# A nanobody against a barstar family protein

The starting design was a 117-residue nanobody that met its target, a barstar family protein from Cyanophyceae, mainly through CDR2 and CDR3. All structures and outcomes here were computed, so every statement about binding is a prediction.

Target sequence: MVSVEIELAKINDWESFHECFAIAMGFPKFYGKNMNAWEDCMLDISRPTTQGMTKVAVPQGEDLVLILSDASEFLEQHMEIFTALLNSTANVNRAKISIPGASKILLLLV

Starting nanobody: QVQLVESGGGLVQAGGSLRLSCAASGIVFLIFSLAWYRQDPGKQRALVARIALRGLTEYDDSVKGRFTISRDNAKNTVHLQMNSLKPEDTAVYYCNAQMLGTTDEYWGQGTQVTVSS

Numbering is sequential along each chain, with no antibody scheme applied. In CDR2, the backbone of residues 53 to 56 hydrogen-bonded to the target's helical Asp40, while Leu56 and Glu58 rested on its Phe30. CDR3 reached the target's Leu43, Ile99 and the loop bearing Arg47. Each design was made from, and compared with, the best so far, called the incumbent.

## The two contact loops

The first design was L56E+L100R. Leu56 had lain against the target's Phe30, Asp40 and Met53, and Leu100 against its Leu43 and Ile99. Predicted affinity was far lower, and no reliable pose emerged. Both substitutions put charge into largely nonpolar contacts, so either could have been responsible.

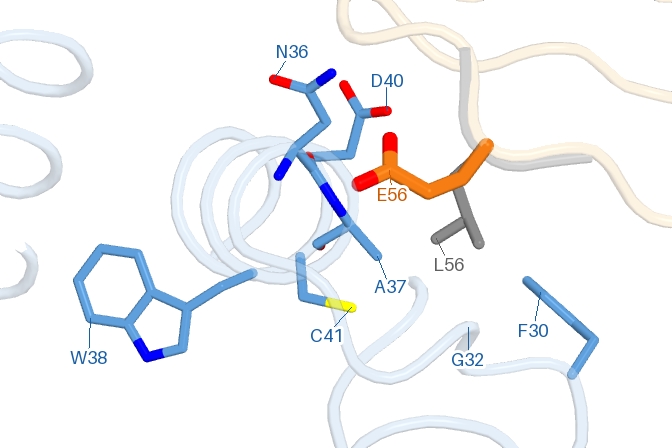
L56E laid onto the earlier pose near target Phe30, Ala37 and Asp40, with the old side chain gray, the new one orange and target residues blue. The close-ups each come from a single predicted structure, whose polar contacts are dashed; some don't hold up in repeat predictions, and the text doesn't count them.

R54Y+Q98R replaced an arginine that formed a salt bridge with the target's Glu39 and a glutamine that hydrogen-bonded to its Arg47 and Gln51. This design was expected to be a much stronger binder and became the incumbent. Tyr54 spread across target Asn36, Glu39, Asp40 and Leu43. Arg98 paired with target Asp44, which the binder's Leu100 and Gly101 now also reached. Broader packing and the new charge pair may both have helped.

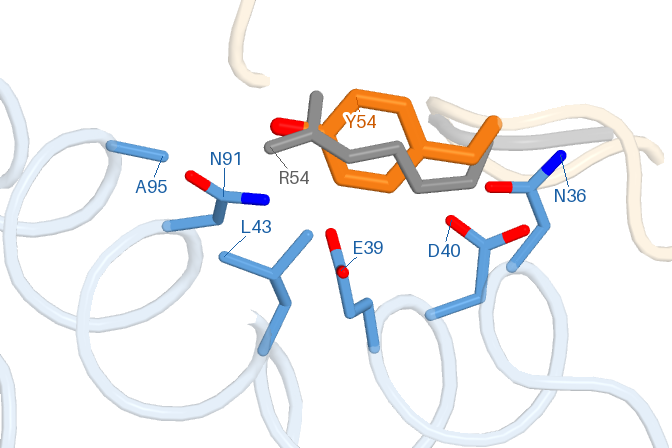
R54Y beside target Asn36, Glu39, Asp40 and Leu43.

L56M alone changed the leucine lying on target Phe30, Asp40 and Met53. Predicted affinity fell. Methionine kept those neighbors and added Tyr31, Ala37 and Cys41, so a wider reach was not enough. Its flexible chain may have cost more to hold still than leucine's.

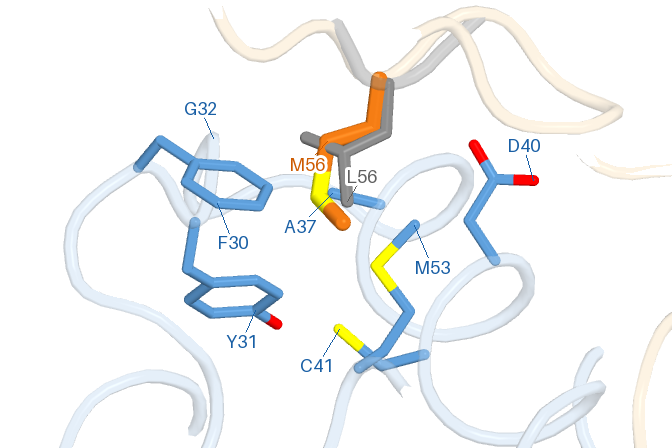
L56M among target Phe30, Tyr31, Ala37, Cys41 and Met53.

Next came G55Y+E58W+R98D+G101Y. The glycines had made backbone hydrogen bonds to target Asp40 and Asp44, Glu58 had touched Phe30, and Arg98 had paired with Asp44. The result was a far weaker predicted binder that could not be placed with confidence. Aspartate at 98 could have turned attraction into repulsion, though the added rings might also have crowded the interface.

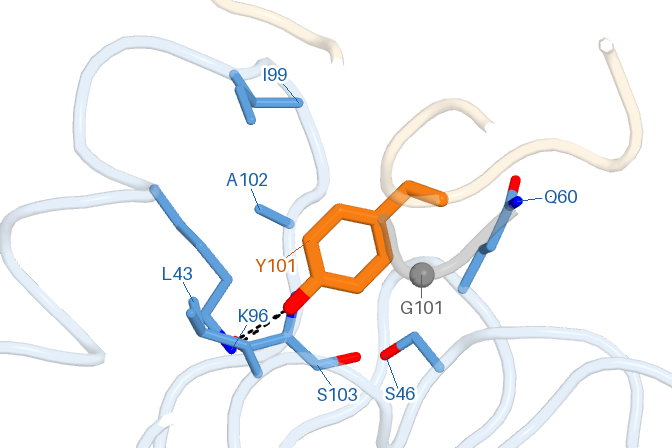
G101Y near target Ser46, Gln60, Lys96 and Ile99.

G101F altered only the glycine whose backbone bonded to target Asp44. Predicted affinity rose, making this the incumbent. Phe101 contacted the target's Ser46, Gln60, Ile99, Gly101 and Ala102, and its backbone now bonded to Gln60. The binder's Phe32 also settled onto target Asp40, Leu43 and Asp44, although some other contacts lapsed. The gain may have reflected this repositioning as much as the ring itself.

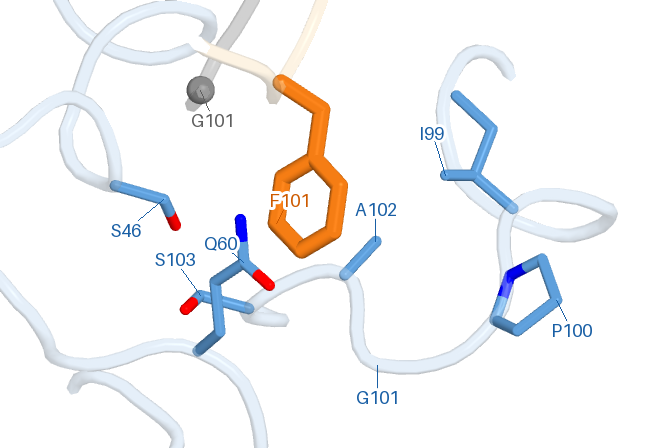
G101F with target Ser46, Gln60, Ile99 and Ala102.

In L56R+L100F, the first leucine had by then been nestled among target Phe30, Tyr31, Ala37, Asp40 and Met53, and the second still lay on Leu43 and Ile99. A much weaker binder was predicted, with no trustworthy pose. Charge at 56 or bulk at 100 could have disturbed the fit.

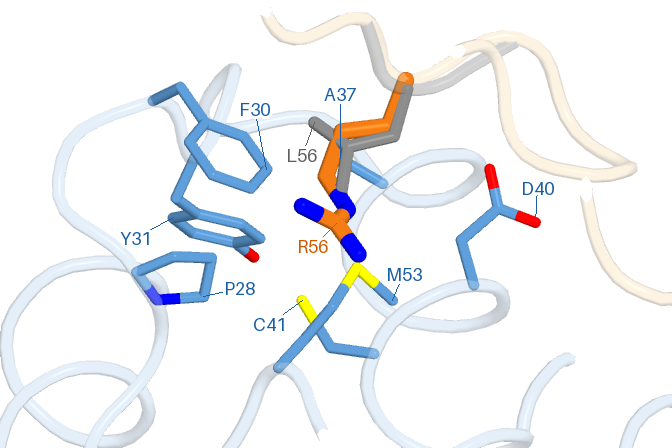
L56R laid onto the earlier pose near target Phe30, Tyr31, Asp40 and Met53.

## CDR1 and the tip of CDR3

V28T+F29Y+L30P+F101A changed a CDR1 stretch whose only contact was Leu30 grazing target Ile99, and removed the ring lying by Gln60 and Ile99. Predicted affinity was higher, and this design took over as incumbent. Tyr29 reached Ile99, while Thr28 and Pro30 made no lasting contact. Ala101 preserved the backbone bond to Gln60 and touched Lys96 and Ile99. The ring at 101 was therefore dispensable in this setting, although no single substitution could be credited.

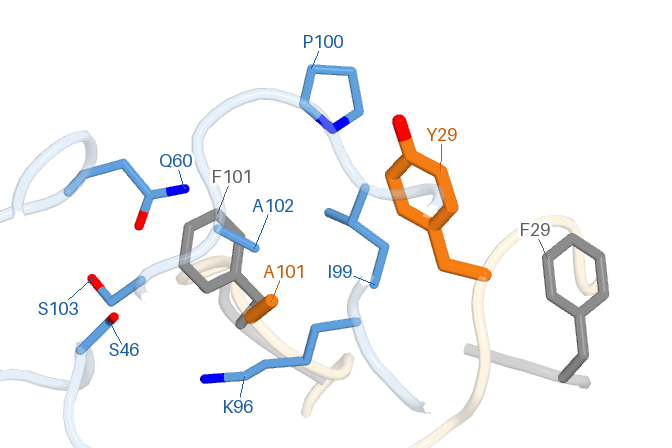
F101A and F29Y around target Gln60, Lys96 and Ile99.

## Around the target's Asp40 and Phe30

G55E+L56V changed neighbors whose backbones both bonded to target Asp40, with Leu56 also touching Phe30, Tyr31 and Ala37. The pair lowered predicted affinity. The backbone bonds survived, but Val56 missed Tyr31 while reaching Met53. Valine may have filled the site less well, or Glu55 may have been unwelcome beside an acidic helix.

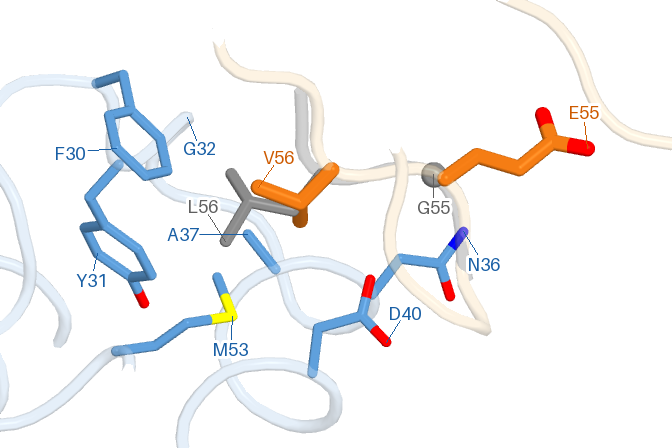
L56V and G55E near target Phe30, Ala37, Asp40 and Met53.

L56W+E105Q replaced the same leucine and a glutamate that only brushed target Gln51. This design was expected to bind far more weakly. Trp56 also exchanged Tyr31 for Met53, and Gln105 had no persistent partner. The binder's Arg98 and Ala101 lost their packing against target Gln51 and Lys96, respectively. An oversized ring may have shifted the nanobody, though its effect was not isolated.

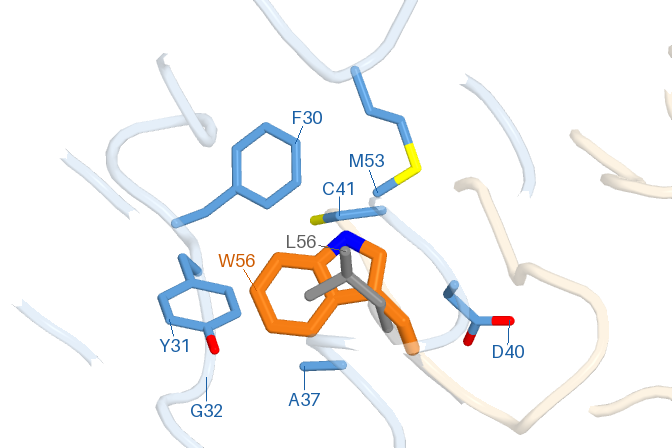
L56W beside target Phe30, Ala37, Asp40 and Met53.

## The Arg47 loop and the acidic helix

Before R98L+M99E, Arg98 no longer paired with target Asp44. It lay against the like-charged Arg47 and bonded to the backbone of Gln51, while Met99's backbone bonded to Arg47. Predicted affinity declined. Leu98 and Glu99 retained the Arg47 contacts, but the Gln51 bond vanished and Glu99 formed no salt bridge. Relieving the like-charge encounter apparently did not offset the other changes.

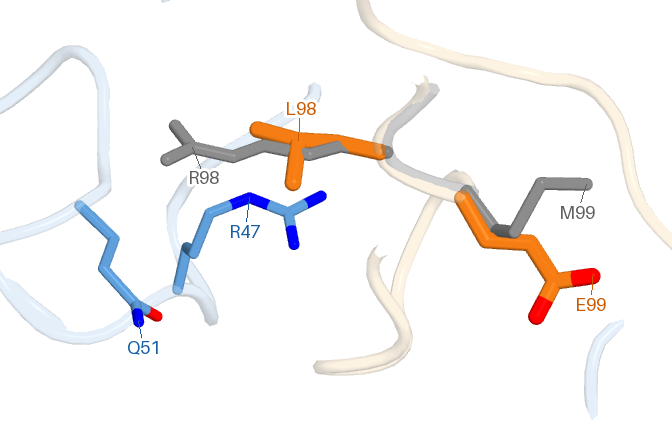
R98L and M99E next to target Arg47 and Gln51.

A52Y+Y54W+E58W+M99Q changed residues that had touched, respectively, the target's Asp40, the helix face around it, Phe30 and Arg47. Predicted affinity dropped sharply. Tyr52 added Phe30 and Met53, and Trp58 stayed on Phe30, but Trp54 lost Glu39 and Leu43. The backbone bonds from binder positions 99 and 101 also disappeared. Extra bulk in CDR2 may have unseated CDR3.

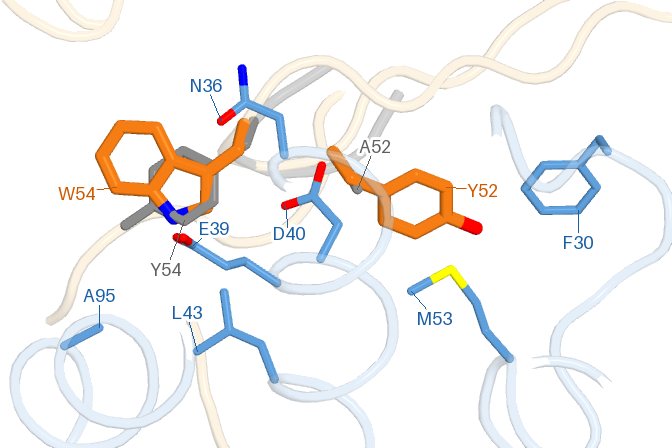
Y54W and A52Y near target Phe30, Asn36, Asp40 and Met53.

Y29S+P30L+Y54R+R98L removed the tyrosines on target Ile99 and the Asp40 helix, the noncontacting proline, and the arginine by Arg47 and Gln51. Predicted affinity was essentially unchanged, and the incumbent stayed. Ser29 lost Ile99, Leu30 skimmed Ala95, Leu98 kept Arg47, and Arg54 restored the salt bridge to Glu39. That bridge may have compensated for lost contacts, and neither Tyr54 nor Arg98 appeared indispensable.

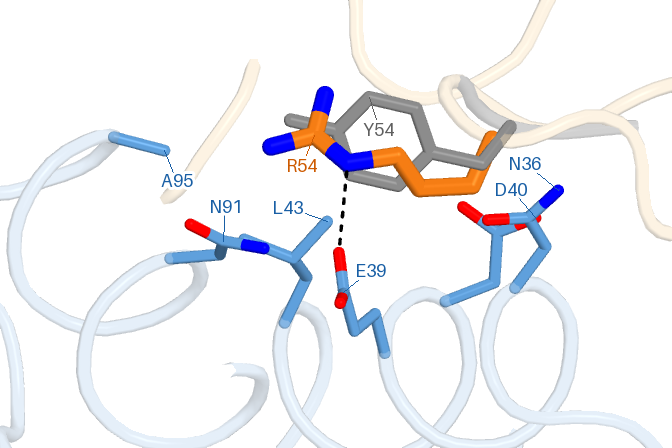
Y54R with target Asn36, Glu39 and Asp40.

## The nonpolar patches and their rims

In L53F+E58P+R98L+L100A, Leu53 had touched target Leu43, Glu58 had touched Phe30, and Arg98 had met Arg47 and Gln51. Leu100 had spanned Leu43, Ala95, Lys96 and Ile99. A far weaker binder was predicted. Phe53 and Pro58 kept their predecessors' partners and Leu98 kept Arg47, but Ala100 made only glancing contact with Ile99. Emptying that patch was a plausible cause, though proline could also have strained CDR2.

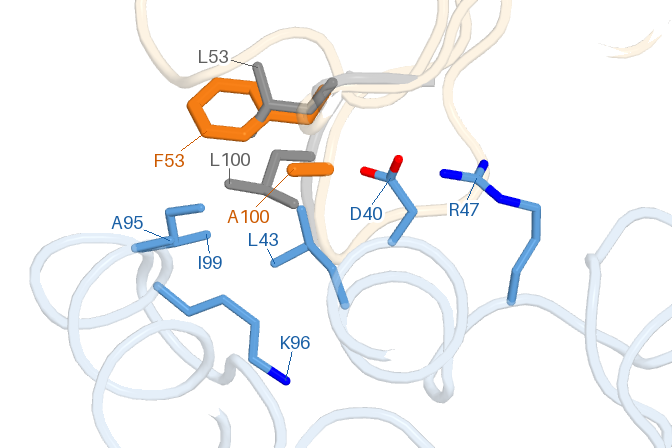
L100A and L53F near target Asp40, Leu43, Ala95 and Ile99.

L56Y alone replaced the leucine among target Phe30, Tyr31, Ala37 and Asp40. Predicted affinity was much lower. Tyr56 kept the backbone bond to Asp40 but left the other partners for Pro28 and Met53. The ring probably did not fit the hollow that leucine had occupied.

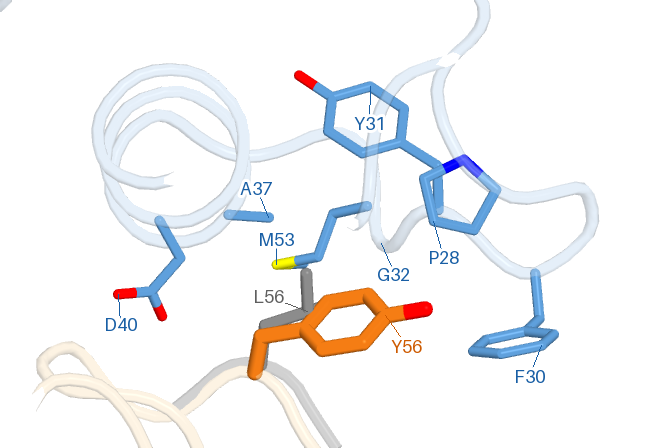
L56Y near target Pro28, Phe30, Asp40 and Met53.

L100Y+A101T changed the leucine spanning target Leu43, Ala95, Lys96 and Ile99, and the alanine bonded to Gln60. The design was expected to be a weaker binder. Tyr100 hydrogen-bonded to Ser46 and the backbone of Ser103 but abandoned Leu43 and Ala95. The backbone bonds from binder positions 101 and 102 were lost too. The new polar contacts seemingly did not repay these losses.

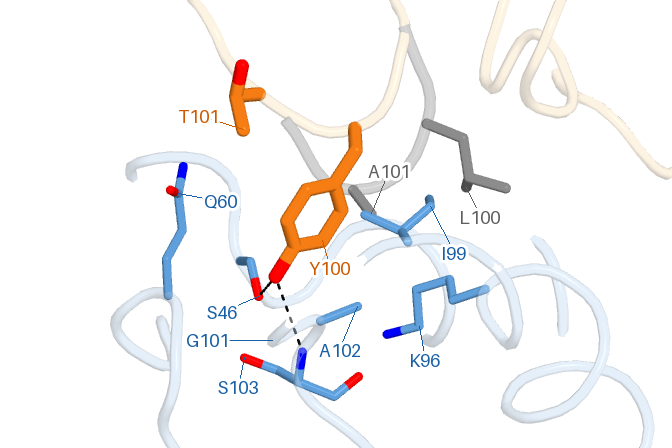
L100Y and A101T among target Ser46, Gln60, Lys96, Ile99 and Ser103.

E58I alone changed the glutamate resting on target Phe30. Predicted affinity fell steeply. Ile58 still touched Phe30, while the binder's Leu56 slipped from Tyr31 and Ala37 toward Met53. The branched side chain may have displaced its neighbor, but the contacts did not fully explain so large a loss.

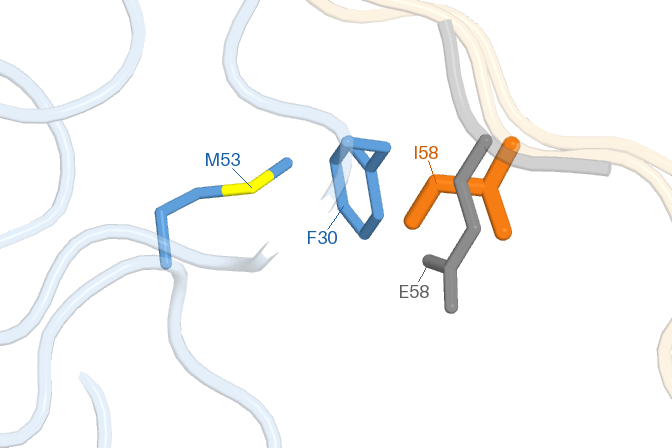
E58I beside target Phe30 and Met53.

Y29H+P30D+L53I+R98Y replaced the tyrosine on target Ile99, the noncontacting proline, the leucine on Leu43 and the arginine by Arg47 and Gln51. Predicted affinity was lower. His29 scarcely reached Ile99, Asp30 found no steady partner, Ile53 lost Leu43, and Tyr98 kept only Arg47. Several small losses may have added up.

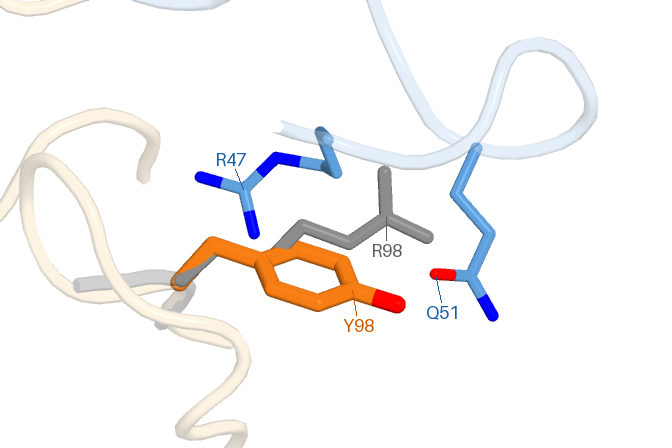
R98Y next to target Arg47 and Gln51.

## What the target favored

The best design overall carried V28T+F29Y+L30P+R54Y+Q98R+G101A relative to the start. Its predicted affinity was far higher, and its interface was modelled with confidence.

Final nanobody: QVQLVESGGGLVQAGGSLRLSCAASGITYPIFSLAWYRQDPGKQRALVARIALYGLTEYDDSVKGRFTISRDNAKNTVHLQMNSLKPEDTAVYYCNARMLATTDEYWGQGTQVTVSS

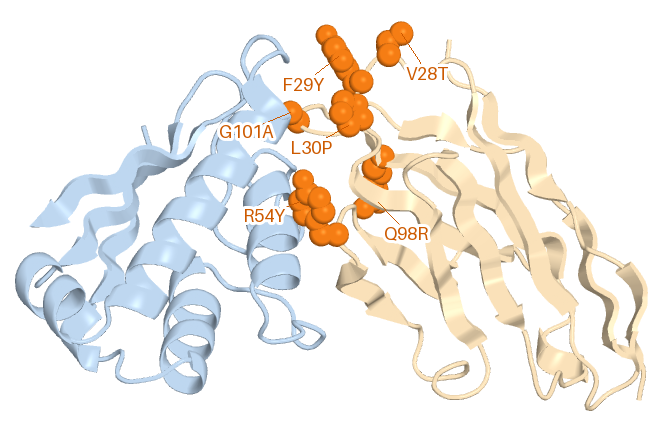
The final complex, with the target pale blue, the binder pale orange and side chains that differ from the start as orange spheres.

The predictions favored a CDR2 backbone bonded to the target's Asp40, with binder Phe32 packed alongside and leucines at 53, 56 and 100. Leu56 suited the hollow by target Phe30, Tyr31 and Ala37, and every design replacing it fared worse. The same held for Leu100, between target Leu43 and Ile99, though it was never changed alone. Glutamate was preferred at 58, even against an aromatic partner.

Other positions allowed more choice. Tyrosine or arginine served at 54, arginine or, in one combination, leucine at 98, and alanine or phenylalanine at 101. The favored CDR3 held backbone bonds to target Arg47 and Gln60, with binder Tyr29 resting nearby on Ile99.

The predictions argued against charged or aromatic side chains at 56 and 100, shrinking either leucine, crowding CDR2 with several rings, and trading established packing and backbone bonds for a wider reach.